Target, a DUF2254 domain-containing protein from Sphingomonas (possibly a single domain): MDEDLYHAKRMEMIGGFFQVVLLASETEIDGERHAYINSTLAVDAIEHLLAAIIESSPHIKTRKDIRAITEMFEKRLRLGIEHLRQEFDRTGRRPFPVINAN

Starting antibody Fv, heavy and light variable domains: VH: QVQLQESGGGLVQPRGSLKLSCAASGFTFSNFEMNWVRQAPGKGLEWVARISNKSDNYATYYADSVRDRFTISRDDSQSMLYLQMNNLKTEDTGIYYCVRDSNIGSFNYWGQGTTLTVSS VL: DIQLTQSPSSLAVSAGEKVTMNCKSSQNYYDSYYSPLMFAWYRQKPGQSPKLLIYWNSRRESGVPDRFTGSGSGTDFTLTISSVQAEDLAVYYCKQYGPDLTFGGGTKLEIK

Modelled complex:
Amino acid sequence: MDEDLYHAKRMEMIGGFFQVVLLASETEIDGERHAYINSTLAVDAIEHLLAAIIESSPHIKTRKDIRAITEMFEKRLRLGIEHLRQEFDRTGRRPFPVINAN
Amino acid sequence: QVQLQESGGGLVQPRGSLKLSCAASGFTFSNFEMNWVRQAPGKGLEWVARISNKSDNYATYYADSVRDRFTISRDDSQSMLYLQMNNLKTEDTGIYYCVRDSNIGSFNYWGQGTTLTVSS
Amino acid sequence: DIQLTQSPSSLAVSAGEKVTMNCKSSQNYYDSYYSPLMFAWYRQKPGQSPKLLIYWNSRRESGVPDRFTGSGSGTDFTLTISSVQAEDLAVYYCKQYGPDLTFGGGTKLEIK
């Protein structure tokens, strides 16, 4: 896949995923629309989606393959969280407007 | 109903100072981030400053063009937002809007604006 | 250094016509790798304060007529008015949600 096309499709997919989470989390307080994201629920749903995608991959066949990709994901997730924290420290803007852990 | 009313605009000489106020009503003021957005005559919108809510310890953020000259502040007990503007420049001329930042990541309520003119 | 480029800068149409205006972000792959591009659209009628029309790319704010539609993907976003009415005379601004709080330069819509 062409690199520019890959990044365009990736940005489209990420935007779509965020919109699904926001719409599923929309509620009304004082006659106004708000989003209060239940992070436990959102993470659980995303983990199931991720596992299904990985299971369907023709490149992931053995327990060794599973371990290798999950170790890669752990590292990339940590880097992503650190980057988003740095962006919040710089701008005061979180990726999601409101997160409720309960 | 949500209402935002700015006041304190006027005519100021370059390097002067002015403090804008915004009175808020119709919502729980302390739960919302608040912003100032300005519009030069005949020009587009420019974000100026933001102050977070109580849960984020009232952190403040500024556009590069006003950093170190402007100070945003709030008084949750009186539901008031403020903008202290120092060392004013002619390019600071415009209408200043008090804006509520929604929990949905958008500016859903705007005041009517107050006009600042910086001129010799 | 994120810029939002709106096009066209102005246009004039007859009532009842369909209008499309565009917003393009200069945000590159690295800046958007961890944060999605979420767009909002604002309308400013002559002599009035801006009003939110669309948020989260395509969701209409309460009270906004369904002739207003937001769409797009990646860095390219569009506001469409399916059948323009006289009251739609305004300047329209886009803004993205994220680390940068910039507005587009605006698209002025006039009714012939």

The site comprises helical target residues from D4 to L23 and from R76 to T91, strand residues E26 and E32 to A35, and the loop around R93. Initially, light CDR-L1 and CDR-L2 cover the helices and reach the strands, while heavy E33 and D101 form salt bridges with target R93. Numbering runs sequentially along each chain. All structures and binding outcomes here come from computation, not experiment.

## Step 1

Light P36->I + M38->F alters CDR-L1, where P36 rests on target I14 and F18, and M38 on target G15, F18 and Q19. The variant's predicted binding falls far short of the starting design's. No reliable pose emerges. Larger side chains may crowd this helix face, though neither replacement is tested alone.

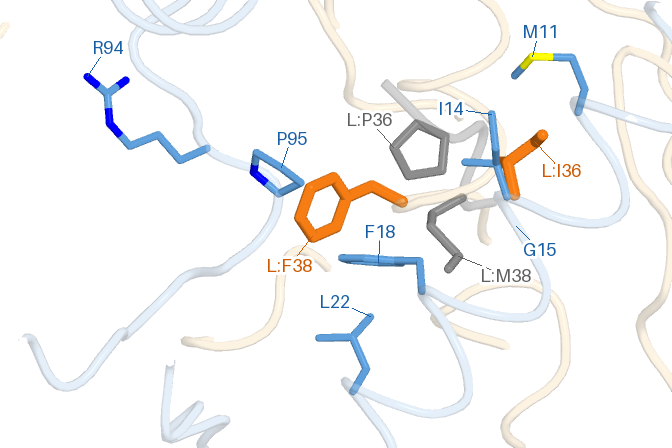
Light P36->I + M38->F near target I14, G15 and F18, with old side chains gray, new ones orange and target residues blue. The close-ups each come from a single predicted structure, whose polar contacts are dashed; the discussion ignores those that don't recur across predictions.

## Step 2

Heavy E33->F + light Y29->W replaces a salt-bridge partner of target R93 and a CDR-L1 ring lying against target H7. Predicted binding moves sharply downward. The complex cannot be modelled with confidence. Phenylalanine cannot balance the arginine's charge, a plausible cost, but the tryptophan may also contribute.

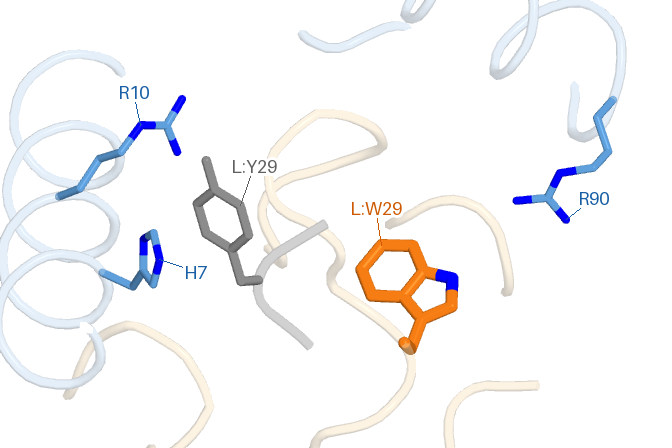
Light Y29->W near target H7 and R10, with the variant laid onto the earlier pose.

## Step 3

In light Y55->Q + G98->P, framework Y55 hydrogen-bonds to target E26 and R33, while G98 in CDR-L3 only grazes target R93. With this pair, the Fv is expected to be a much weaker binder. Its placement is uncertain. The shorter glutamine may miss the tyrosine's partners, or proline may distort the loop.

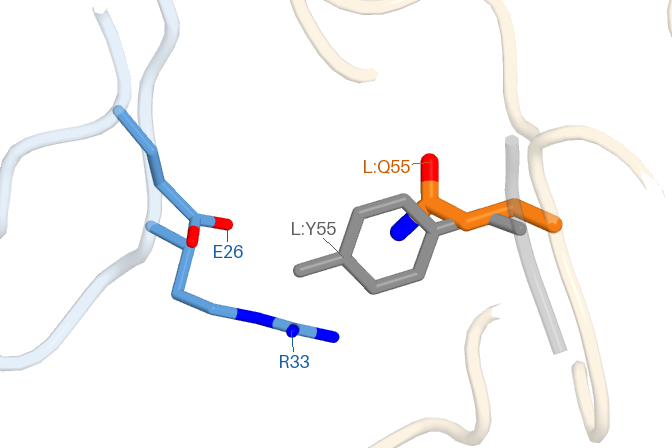
Light Y55->Q beside target E26 and R33.

## Step 4

Light S35->N + R60->L changes a CDR-L1 serine that brushes target L84 and a CDR-L2 arginine whose backbone hydrogen-bonds to target R33. The variant outperforms the starting design in predicted binding and becomes the working design.

Light N35 packs against target P95, and light L60 keeps the backbone bond. Light Y34 leaves target G80, and light Y97 loses its bond to the target R94 backbone. The gain may reflect a better-seated CDR-L1, less positive charge near target R33, or both.

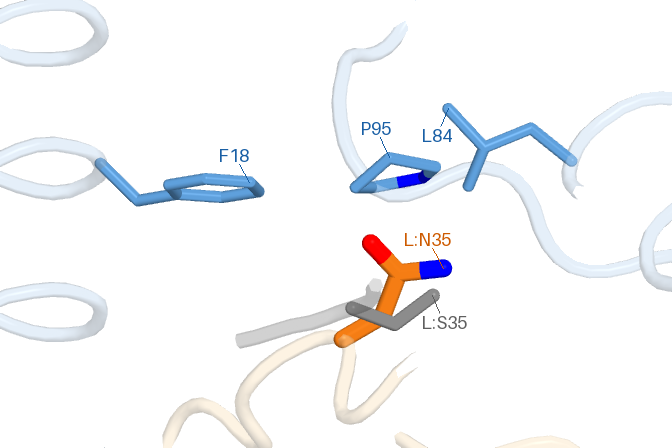
Light S35->N among target F18, L84 and P95.

## Step 5

Heavy S55->A + light P99->R involves a CDR-H2 serine just touching target N100 and a CDR-L3 proline packed against target T91 and R93. The predicted change in binding is steeply downward.

Heavy A55 has no lasting contact, and light R99 lies against target G92. Heavy S102 and N103 gain bonds to the target backbone, but heavy R50 stops packing on target R93. A long cation probably suits this arginine-rich region poorly.

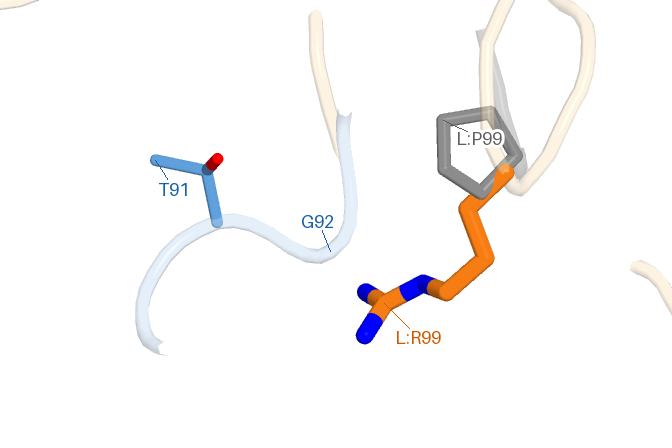
Light P99->R near target T91 and G92, with the old binder laid onto the new pose.

## Step 6

Light S32->P + Y33->W acts on CDR-L1. In the working design, S32 hydrogen-bonds to target H83 and E87, and Y33 covers target G80, H83 and L84. These replacements yield a far weaker predicted binder, without a dependable pose. Proline removes the hydroxyl and restricts the backbone, which could unseat the loop.

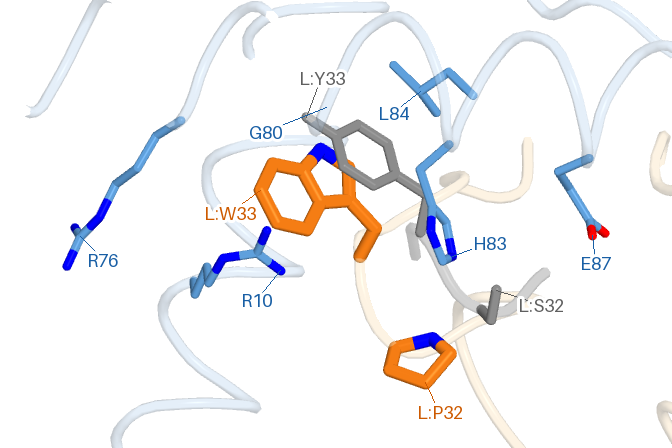
Light S32->P + Y33->W beside target G80, H83, L84 and E87.

## Step 7

Heavy N103->I + light Y33->W pairs the same tryptophan with a change in CDR-H3, where N103 packs against and hydrogen-bonds to target H34. Modelled binding underperforms that of the working design.

Heavy I103 retains the packing but cannot make the side-chain bond, and light W33 rests only on target G80. Light P36 loses target I14, and light L60 loses its bond to target R33. The cost may therefore be spread across the interface.

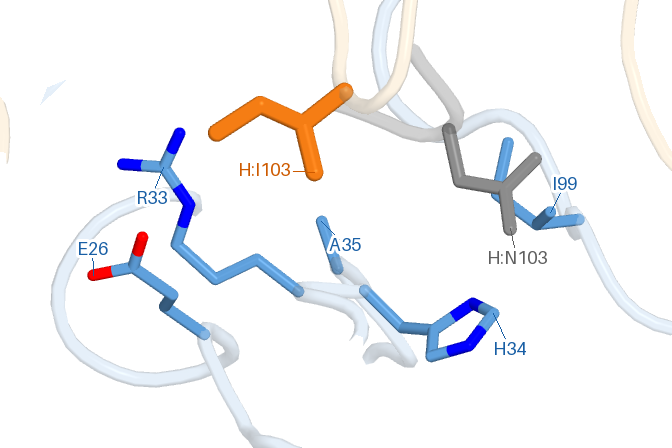
Heavy N103->I near target R33, H34 and A35.

## Step 8

Light D31->E + Y97->D changes a CDR-L1 aspartate lying against the like-charged target E87, and a CDR-L3 tyrosine that packs against and hydrogen-bonds to target R93. Predicted binding shifts downward.

Light E31 makes no persistent contact. Light D97 forms a salt bridge with target R93, but light K95 now sits near that same positive charge. Since heavy-chain acids already pair with the arginine, another may be worth less than the lost ring.

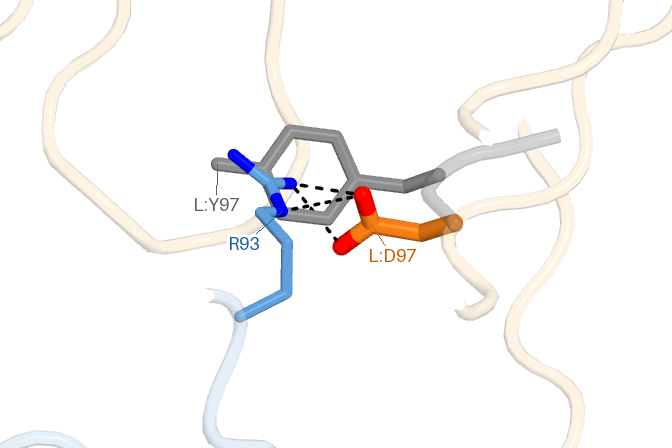
Light Y97->D beside target R93.

## Step 9

Light Y34->F + G98->P removes the hydroxyl from a ring resting on target H7 and M11, and again replaces the glycine at the edge of target R93. The Fv ends up a much weaker binder in the prediction, with no trustworthy pose. The proline shared with step 3 suggests that CDR-L3 needs glycine's flexibility, although it is never isolated.

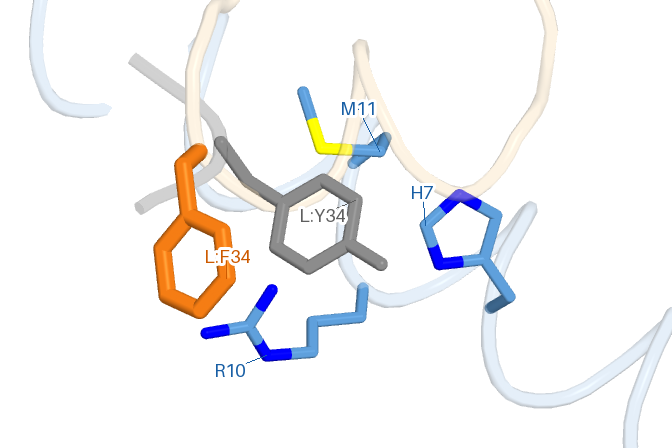
Light Y34->F near target H7 and M11, with the variant laid onto the earlier pose.

## Step 10

Light Y33->Q + R59->Y replaces the ring over target G80, H83 and L84, and a CDR-L2 arginine that packs against target L23 and bridges to target E26 despite the nearby target R33. Computed binding lags far behind the working design's. No convincing arrangement is found. Losing either the aromatic surface or the charge pair could explain this.

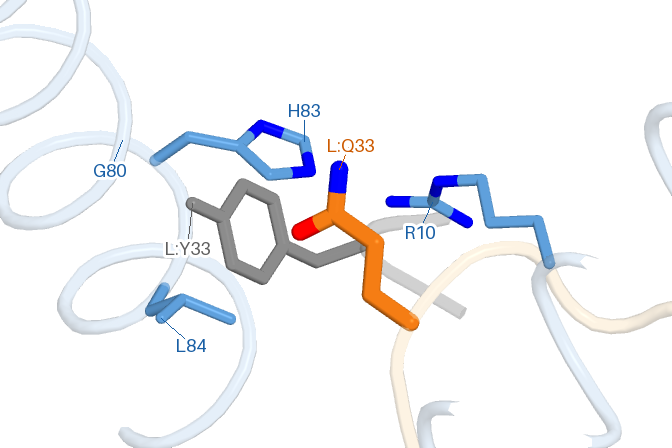
Light Y33->Q near target G80, H83 and L84.

## Step 11

Light Y33->M + P36->F changes that ring again, along with the proline seated on target I14, G15 and F18. The direction of predicted binding is strongly downward, and the pose is unresolved. As in step 1, a larger residue at light position 36 may not fit, and methionine also lacks tyrosine's flat face.

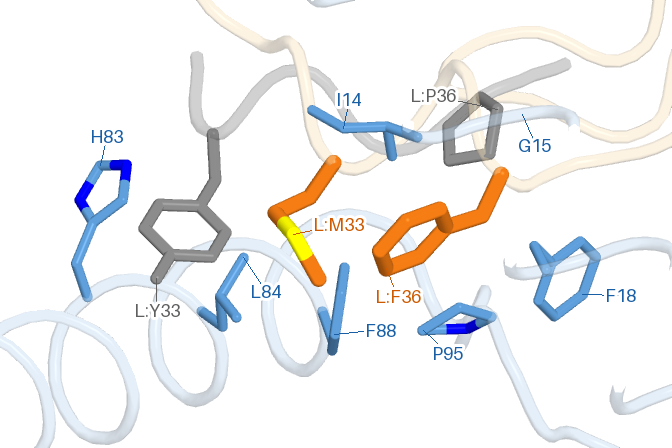
Light Y33->M + P36->F near target I14, G15, F18, H83 and L84.

## Step 12

Light D31->K + Y97->D reverses the charge beside target E87 and again replaces the tyrosine on target R93. The result is a far weaker predicted binder that cannot be placed reliably. Lysine might be expected to complement the glutamate, yet with light D97 in both variants it fares worse than the acid of step 8. The contacts do not explain why.

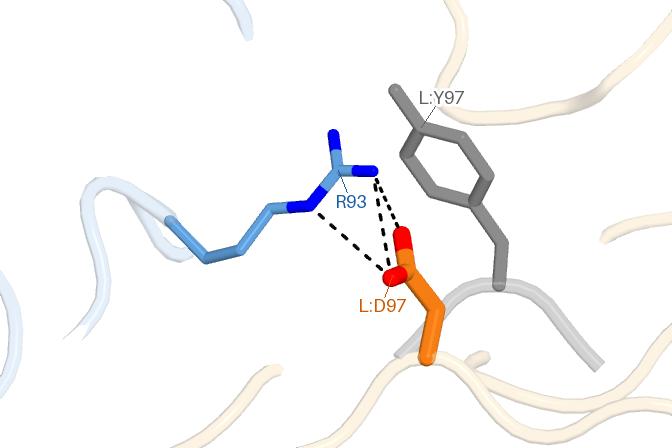
Light Y97->D next to target R93.

## Step 13

In light Y30->K + E61->D, Y30 in CDR-L1 packs against target R93 and hydrogen-bonds to its backbone, while E61 in CDR-L2 skims target R33. Predicted binding surpasses that of the working design, and both replacements are carried forward.

Light K30 contacts a different region, forming a salt bridge with target D4 and packing against target H7. Light D61 remains marginal. The new charge pair is the likelier source of the gain, though it is not tested separately.

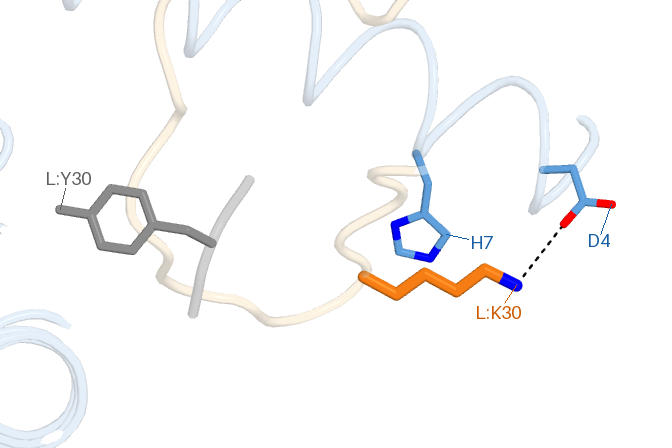
Light Y30->K near target D4 and H7, with the old binder laid onto the new pose.

## Step 14

Heavy S55->A + light Y33->W combines a serine now lacking stable contact with the tyrosine that covers target G80, H83 and L84 and bonds to H83 through its backbone. Predicted binding moves upward, making this the working design.

Heavy A55 stays clear of the target, and light W33 preserves the tyrosine's contacts. The broader indole may cover this patch more fully. Both replacements appear earlier in poorer variants, so their value probably depends on the accompanying residues, perhaps including light K30.

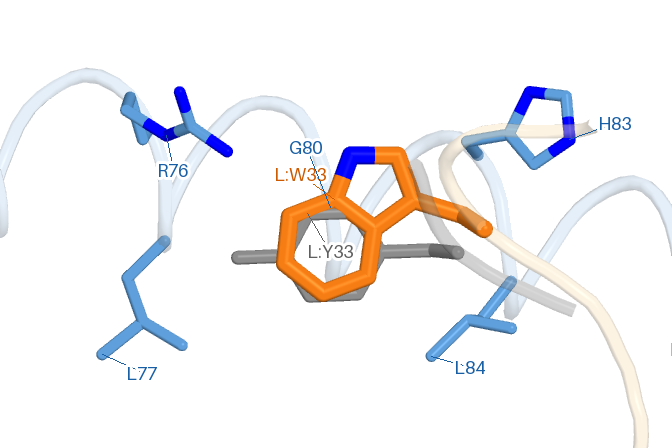
Light Y33->W against target G80, H83 and L84.

## Step 15

Heavy D56->N + light K30->Y neutralizes a CDR-H2 aspartate with no consistent contact and restores tyrosine in place of the lysine on target D4 and H7. The Fv becomes a much weaker predicted binder.

Heavy N56 gains a hydrogen bond to target R94, but light Y30 only brushes target R93, R94 and P95. Light Y29 leaves target H7, light D31 and S32 lose their backbone bonds to target R10, and D31 approaches the like-charged target E87. Together with step 13, this suggests that the lysine holds CDR-L1 in position.

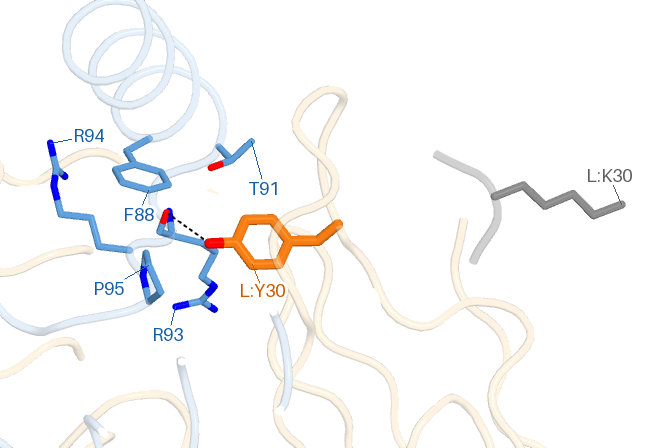
Light K30->Y near target R93, R94 and P95, with the old binder laid onto the new pose.

## Step 16

Heavy N103->I + light P99->R replaces an asparagine now only grazing target H34 and P97, and the proline on target T91. The variant trails the working design in modelled binding.

Heavy I103 makes slight contact with target R33 and H34, while light R99 sits near target R90. Charge repulsion and lost proline packing are plausible causes, consistent with step 5.

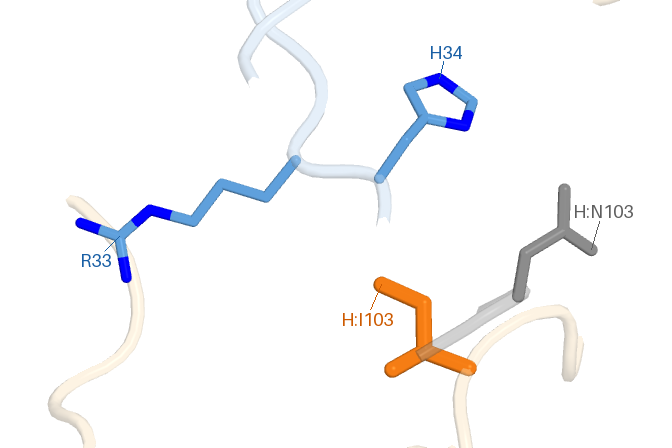
Heavy N103->I beside target R33 and H34.

## Final design and target preferences

The best design is that of step 14, carrying heavy S55->A and light Y30->K + Y33->W + S35->N + R60->L + E61->D. Its predicted binding is far better than the start's, and its interface is modelled with moderate confidence.

Final sequence: VH: QVQLQESGGGLVQPRGSLKLSCAASGFTFSNFEMNWVRQAPGKGLEWVARISNKADNYATYYADSVRDRFTISRDDSQSMLYLQMNNLKTEDTGIYYCVRDSNIGSFNYWGQGTTLTVSS VL: DIQLTQSPSSLAVSAGEKVTMNCKSSQNYKDSWYNPLMFAWYRQKPGQSPKLLIYWNSRLDSGVPDRFTGSGSGTDFTLTISSVQAEDLAVYYCKQYGPDLTFGGGTKLEIK

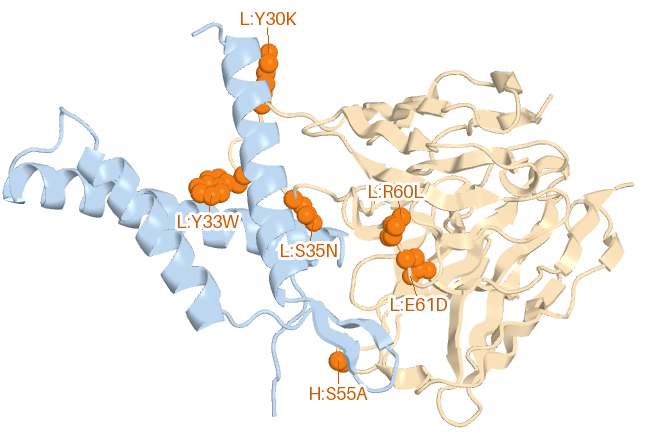
The final complex, with the target pale blue, the binder pale orange and side chains differing from the start as orange spheres.

The predictions favor a CDR-L1 fitted closely to the helices: light K30 paired with target D4, a broad aromatic at light 33 over target G80, H83 and L84, and compact light P36 on target I14 and F18, with flexible light M38 nearby. Light N35 finally packs against target F88 and bonds to the target R93 backbone.

Elsewhere, the favored designs keep heavy E33 and D101 around target R93, heavy R100 against target E32, and light Y55 and R59 against target E26. Light W56 covers target L22 and L23, while light 60 can be uncharged because its bond uses the backbone.

The predictions disfavor extra bulk at light 36, nonaromatic residues at light 33, proline at light 32 or 98, aspartate at light 97, arginine at light 99 and isoleucine at heavy 103. Because every replacement comes in a pair, these individual preferences remain inferences.